Substitutions in a minibinder against a Sel1 repeat protein

The target was a Sel1 repeat protein from Neisseriaceae.

Target sequence: MTSEFHPFQQLLTRAKAGDAECFYAVAVCYTTAYGVAADNEQALYWYKKAWKHQHDSETAMAIARIYFHQHNTRNAVYWLEKAVDLGDACAAFEYVQHLMNKKKIKSDILLWQLLTKVVASPDISDEQRNQAFDMIKELSKQ

Starting binder sequence: GSYLFEIKDEEKAKKFLDEFEKELKEKFGLEVERSEAGNVMVFEAPLYKDGEVVALVFIAYRKGEEELAVQIDSEKYENEILNLIKKILKELR

Co-folded model of the target and the binder:
């Protein structure tokens, strides 16, 4: 009885019936284990359905975070670039800074490319633009 | 690879980008995006041969500084592109 009324089951039923407004929420449930066991492959499936319905930066960021968790830097950067293109360069930059500060991430062309999109974005402050440029220069010294 | 080159000022950086684009067009198919945001200028160009991308070139310059930040990704043309950059910079002093 209680599980039949759990918000996840109602969201999933609606999502499976094609209600696109539920796709993102179902993906979040699989990411956070809300009413269902955590499952990143199911989360990716439902996030990508949400993306196909409507491109937004929150969905792109969510997908990128899953790929970073899976150590798939190439796909993660691809989805961060989508978030930057949609005007969320601030969030994308903060996430990259966090990852670089927490772990030794190898310098590669994918990070240079992402930081170049961030630096060129009109959606960040001059301070953040300077910080991103400093990171580009640091990568160029290696 | 990634590179830092000396450039005197913003005027020279703009002249460099203009000449670099011109010289690249003589050797490659070229799609250039140039942009400015705040105090930074960015140049991004895939280079084509026979309809295929053979190089990616990125250049960034921060106004008030004396450096160009350059990234070149190419299996066959990296040294050729580097030599072109060095040639143009020498001519600009």
């Amino acid at each position: 009885m209680t599980s039949e009324f759990h918000p996840f089951q109602q969201l999933l039923t609606r999502a499976k019936a094609g209600d696109a407004e539920c796709f993102y929420a179902v993906a979040v449930c699989y990411t956070t284990a809300y009413g269902v066991a955590a499952d990143n492959e199911q989360a990716l499936y439902w996030y990508k359905k949400a993306w196909k319905h409507q491109h937004d930066s929150e969905t792109a960021m969510a997908i990128a975070r899953i790929y970073f968790h899976q150590h798939n830097t190439r796909n993660a950067v691809y989805w961060l670039e989508k978030a930057v293109d949609l005007g969320d360069a601030c969030a994308a930059f903060e996430y990259v800074q966090h990852l670089m500060n927490k772990k030794k991430i190898k310098s590669d062309i994918l990070l240079w490319q992402l930081l170049t999109k961030v630096v060129a974005s009109p959606d960040i402050s001059d301070e953040q633009r300077n910080q991103a440029f400093d990171m580009i220069k640091e990568l160029s010294k290696q | 690879g990634s590179y830092l080159f000396e450039i005197k000022d913003e005027e020279k950086a703009k002249k460099f980008l203009d000449e670099f684009e011109k010289e690249l067009k003589e050797k490659f198919g070229l799609e250039v995006e140039r942009s400015e945001a705040g105090n930074v200028m960015v140049f991004e160009a895939p280079l084509y041969k026979d309809g295929e991308v053979v190089a990616l070139v990125f250049i960034a310059y921060r106004k008030g500084e004396e450096e160009l930040a350059v990234q070149i990704d190419s299996e066959k043309y990296e040294n050729e592109i580097l030599n072109l950059i060095k040639k143009i910079l020498k001519e600009l002093r």

Every structure described here was predicted, and every verdict on binding was computed from those structures rather than measured.

The first mutant carried the binder substitutions V40->F, R62->Y and A69->S, on three strands. V40 had packed against target V119, R129 and F133, while A69 only grazed the target. R62 had lain against target F133, hydrogen-bonded to the backbone of N130 and formed a salt bridge with D134. Predicted binding was severely impaired. No reliable pose emerged, and the effects of the three changes could not be separated.

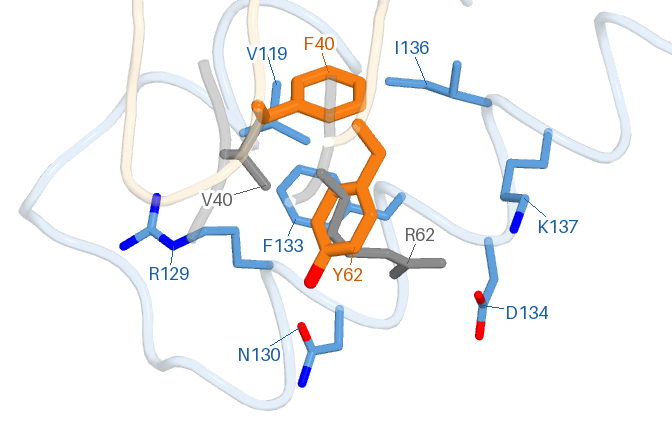
V40->F and R62->Y near target V119, F133 and D134, with old side chains gray, new ones orange and target residues blue. Each close-up shows one of several predicted models, with close polar atoms joined by dashes; the text counts only contacts that most of the models share.

The next mutant combined R62->W, E67->D and D73->E. R62 had paired with target D134, and on the fifth strand E67 had paired with target K137 and D73 had touched target I109. The combination was predicted to hinder binding greatly. The binder could not be placed with confidence, perhaps because tryptophan removed one salt bridge and the shorter aspartate strained another.

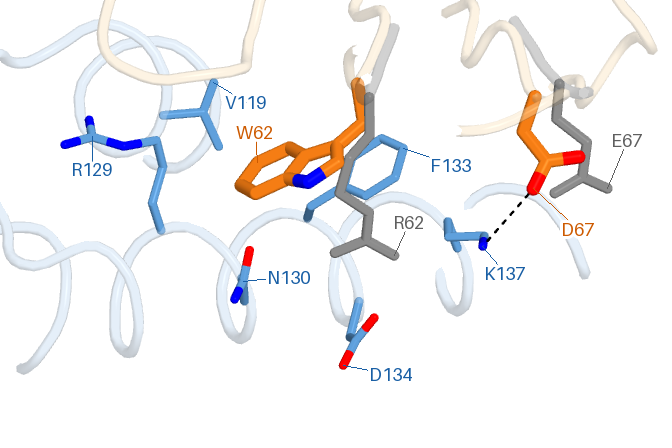
R62->W and E67->D beside target F133, D134 and K137.

Y61->I replaced a fourth-strand residue that scarcely reached target F133. Computed affinity roughly matched that of the working design, still the starting sequence. Isoleucine made equally little contact, suggesting that the aromatic ring had contributed little to recognition.

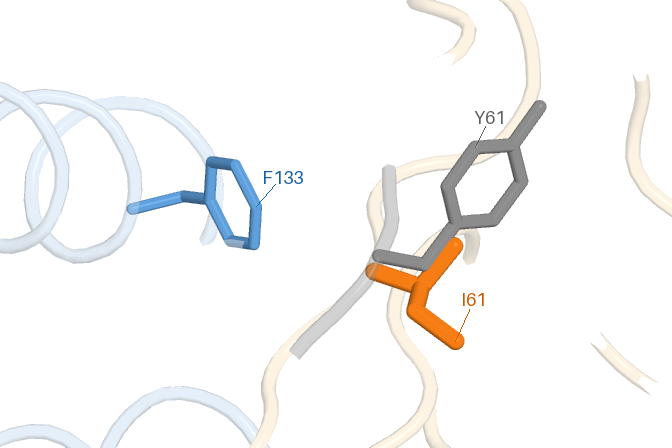
Y61->I beside target F133.

L4->Y, A37->G and Y61->E came together. L4, on the first strand, had rested on target S140 and K141. A37, on the second, had touched target A120 and R129, and Y61 was peripheral. The set had no appreciable predicted effect. Y4 shifted to target K137, which lost its salt bridge with binder E65. G37 gave up the packing but kept a backbone hydrogen bond to target R129, an interaction that needs no side chain.

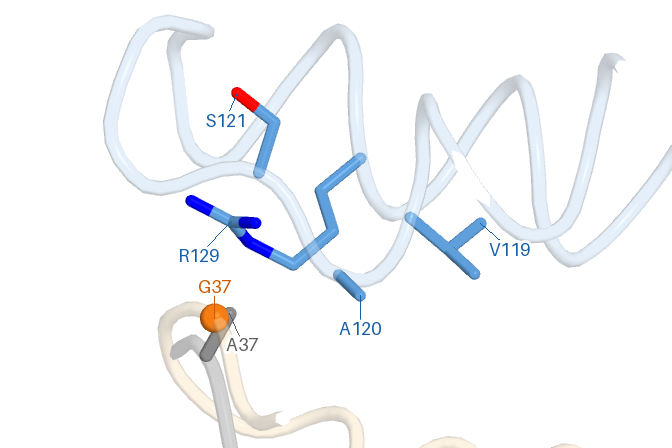
A37->G near target A120 and R129.

Q71->D altered a fifth-strand residue lying against target W112. Modelled binding was impaired. Aspartate still touched W112, so the contacts alone did not explain the loss. A negative charge may have been poorly accommodated beside the indole ring and near target D108.

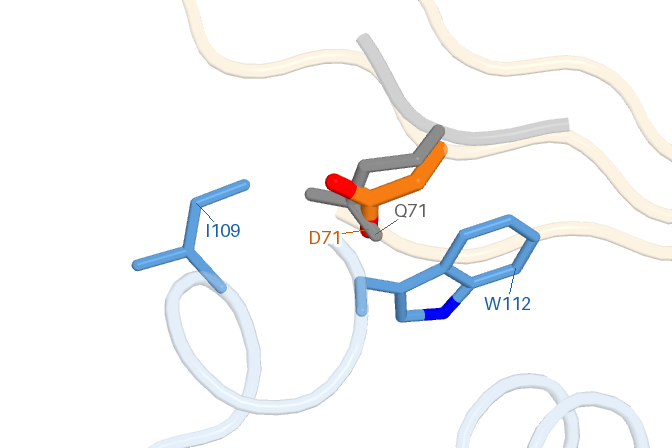
Q71->D with target I109 and W112.

R62->I changed only the arginine that had engaged target N130, F133 and D134. This substitution was predicted to hinder binding greatly, and it left no dependable pose. A branched hydrocarbon can supply neither a salt bridge nor a side-chain hydrogen bond, which probably accounted for the loss.

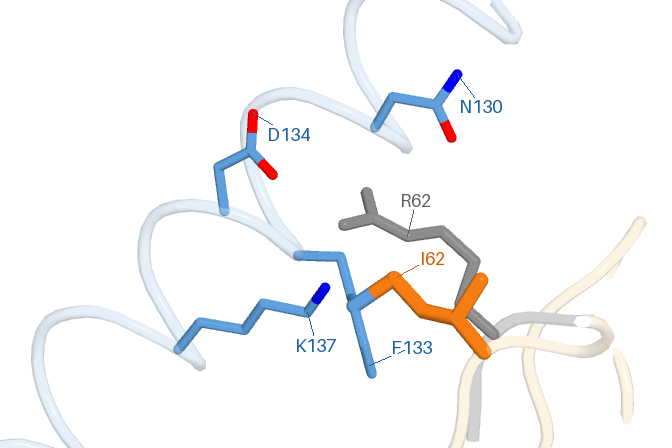
R62->I with target N130, F133 and D134.

D73->M exchanged the acid resting on target I109 for a flexible, nonpolar side chain. Expected affinity stayed about level with the working design. Methionine touched the same isoleucine, so this contact apparently did not depend on charge.

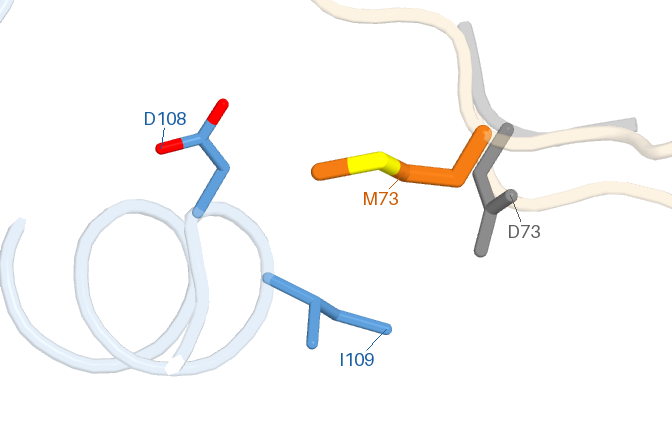
D73->M beside target D108 and I109.

Y61->H, R62->M and E67->R altered the peripheral tyrosine and the partners of target D134 and K137. The prediction was strongly unfavorable, and the binder's placement was uncertain. Methionine lacked the arginine's charge, and R67 may have repelled the target lysine that glutamate had attracted.

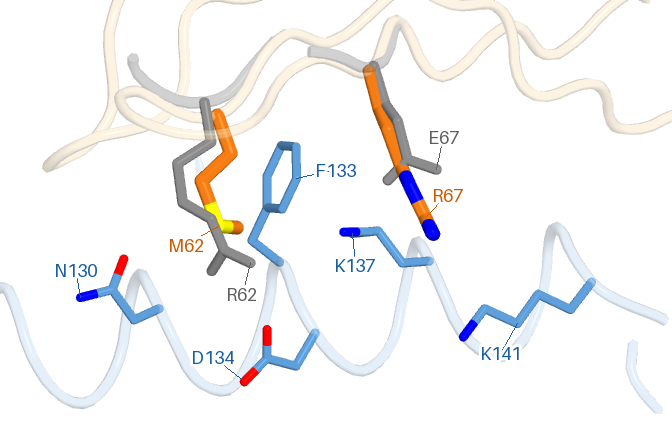
R62->M and E67->R, laid onto the earlier design's pose, near target D134 and K137.

Another mutant joined V42->I, L56->F and A69->R. V42, on the third strand, had contacted target A120. L56, on the fourth, had brushed target Q113, and A69 had lain at the edge of contact with target W112, I136 and S140. Predicted binding was impaired. No trustworthy pose was obtained, though a long, charged arginine may have fitted badly in the largely nonpolar space over position 69.

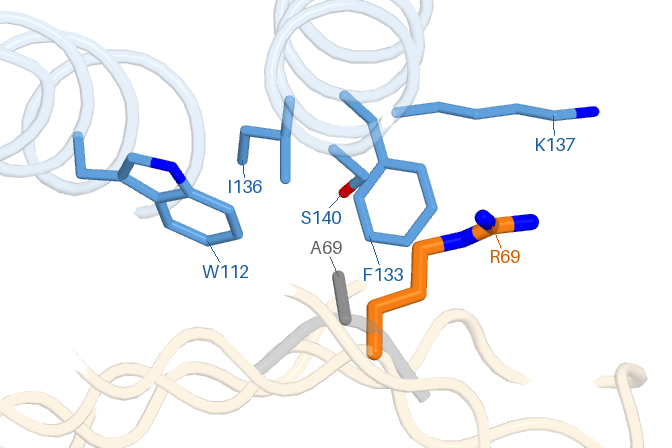
A69->R among target W112, I136 and S140.

R62->F put an aromatic ring in place of the arginine that lay across target F133 and reached D134. In the model, this hindered binding severely. Again there was no reliable pose, suggesting that the chance of ring stacking could not replace the arginine's polar interactions.

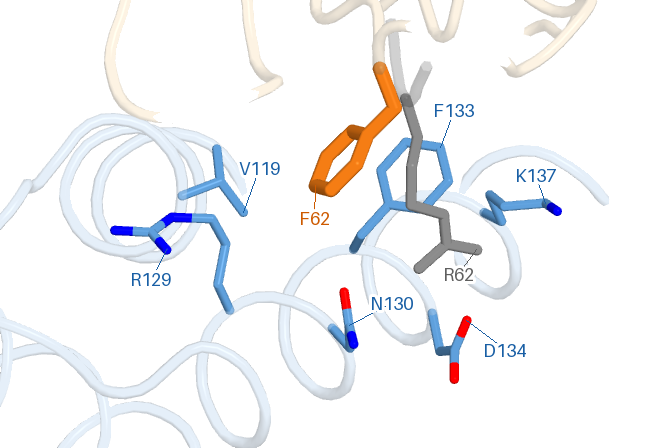
R62->F near target N130, F133 and D134.

G38->P, in a loop, accompanied F58->L and A60->I on the fourth strand. G38 had skimmed target D126 and R129, F58 had covered target W112 and Q113, and A60 had met target F133. Computed affinity was about that of the working design. P38 made no lasting contact, L58 added target I109 and T116, and I60 reached target W112, T116 and I136. However, hydrogen bonds from binder A37 and R62 were lost, possibly cancelling the benefit of broader packing.

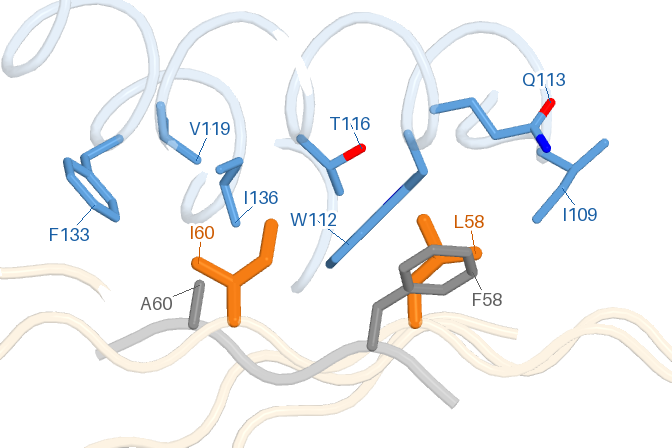
F58->L and A60->I facing target I109, W112, T116 and I136.

Q71->H placed an imidazole where glutamine had leaned on target W112. The predicted effect was favorable, and this mutant became the working design. H71 retained W112 and also reached target D108. A ring able to donate hydrogen bonds plausibly suited both neighbors, consistent with the poorer showing of aspartate here. Binder V42 also gained contact with target T116, but it had done so in neutral mutants too.

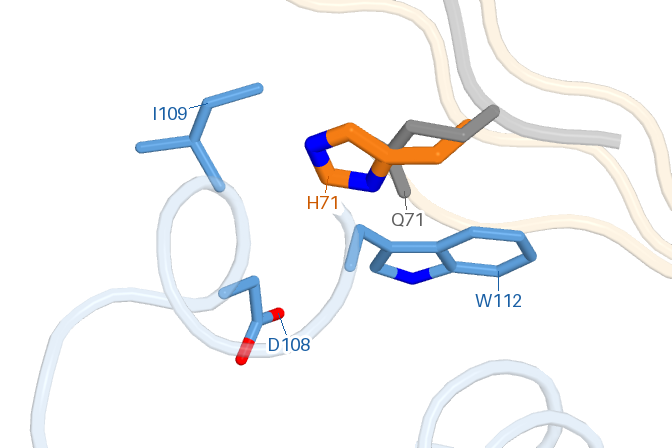
Q71->H with target D108, I109 and W112.

K22->R, F58->I and A69->P were then made in the H71 background. K22, on a helix, had no persistent target contact. F58 had spanned target I109, W112, Q113 and T116, and A69 had remained marginal. Modelled binding was preserved, and the substitutions were not kept. R22 stayed out of contact, P69 settled against target W112, F133 and I136, and I58 held only W112 and T116. A gain at one site may have offset a loss at the other.

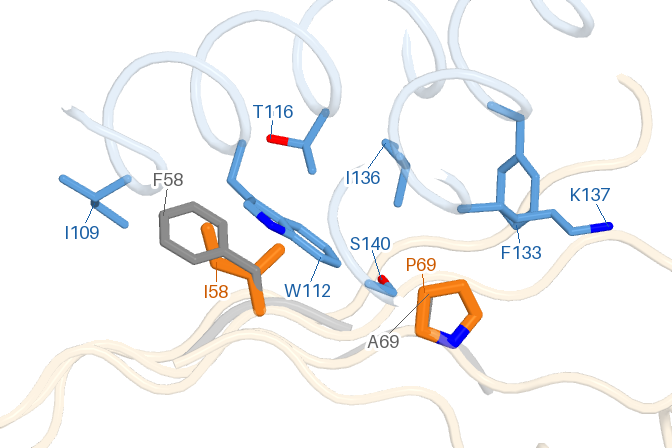
F58->I and A69->P with target W112, T116, F133 and I136.

E44->R, on the third strand, was combined with L56->F and A69->P. E44 had only brushed target T116, L56 now touched target I109, and A69 barely reached the target. Together they were predicted to help binding, and all three entered the working design. R44 packed against T116, F56 kept I109, and P69 again met target W112, F133 and I136. Binder S2 gained a hydrogen bond to target S107, while binder N39 lost one to target N130. Closer packing with F58 still present was a plausible cause, but no single substitution could be credited.

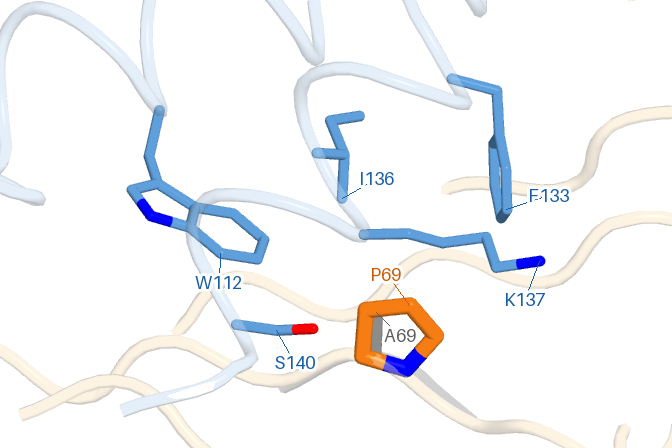
A69->P among target W112, F133 and I136.

S35->V, E65->R and P69->K followed. S35, on the second strand, had grazed target A120, the loop residue E65 had paired with target K137, and P69 had occupied the nonpolar patch. Expected affinity fell far below that of the working design. With no credible pose the cause remained uncertain, although burial of the lysine and repulsion between R65 and target K137 were both candidates.

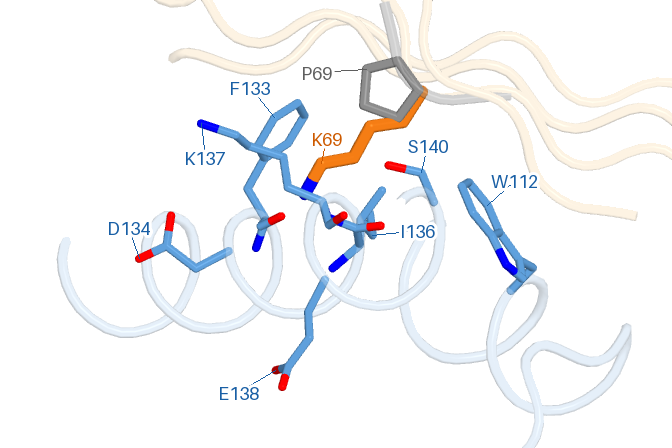
P69->K, laid onto the earlier design's pose, near target W112, F133 and I136.

V42->D, E67->Y and H71->M were made together. V42 had touched target T116 and A120, E67 had paired with target K137, and H71 had contacted target D108 and hydrogen-bonded to W112. The computed effect was unfavorable. D42 kept only A120, Y67 touched K137 without a salt bridge, and M71 added target I109 but lost the hydrogen bond. The missing polar interactions, or the cost of desolvating aspartate, could have been responsible.

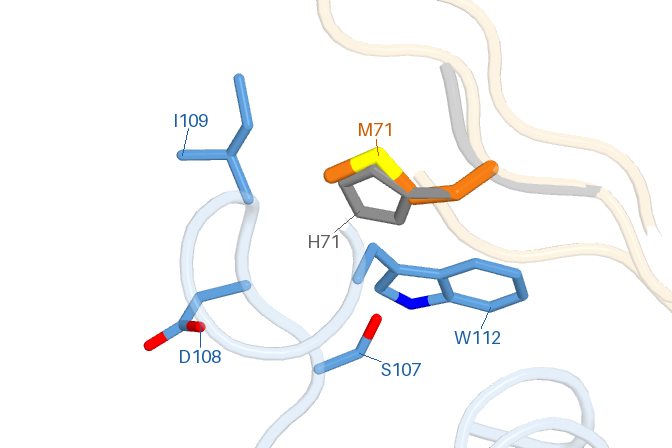
H71->M beside target D108, I109 and W112.

The best design overall carried E44->R, L56->F, A69->P and Q71->H. It had a confidently modelled interface and was predicted to bind far better than the starting binder.

Final binder sequence: GSYLFEIKDEEKAKKFLDEFEKELKEKFGLEVERSEAGNVMVFRAPLYKDGEVVAFVFIAYRKGEEELPVHIDSEKYENEILNLIKKILKELR

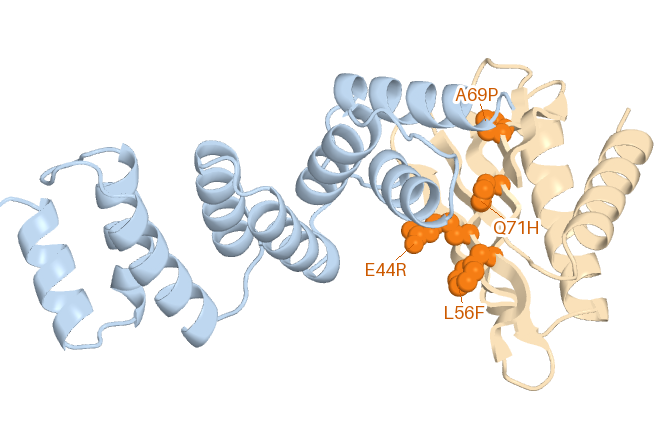
The whole final complex, with the target pale blue, the binder pale orange and the side chains that differ from the start as orange spheres.

The predictions favored a sheet presenting a nonpolar center to the target's helices. Binder V40, V42, F58, A60 and P69 covered target W112, T116, V119, A120, F133 and I136, with R44 and F56 alongside, although these two and P69 were favored only as a group. Around that center, the models preferred arginine at binder position 62 for target N130, F133 and D134, and histidine at 71 for target D108 and W112. Glutamates at 65 and 67 complemented target K137, but were never tested alone.

Binder positions 4, 37, 38, 61 and 73 tolerated some change. The predictions argued most strongly against replacing R62, and also against aspartate at 71. On the less direct evidence of combined substitutions, they disfavored charged side chains at 42 and 69 and positive charges facing target K137.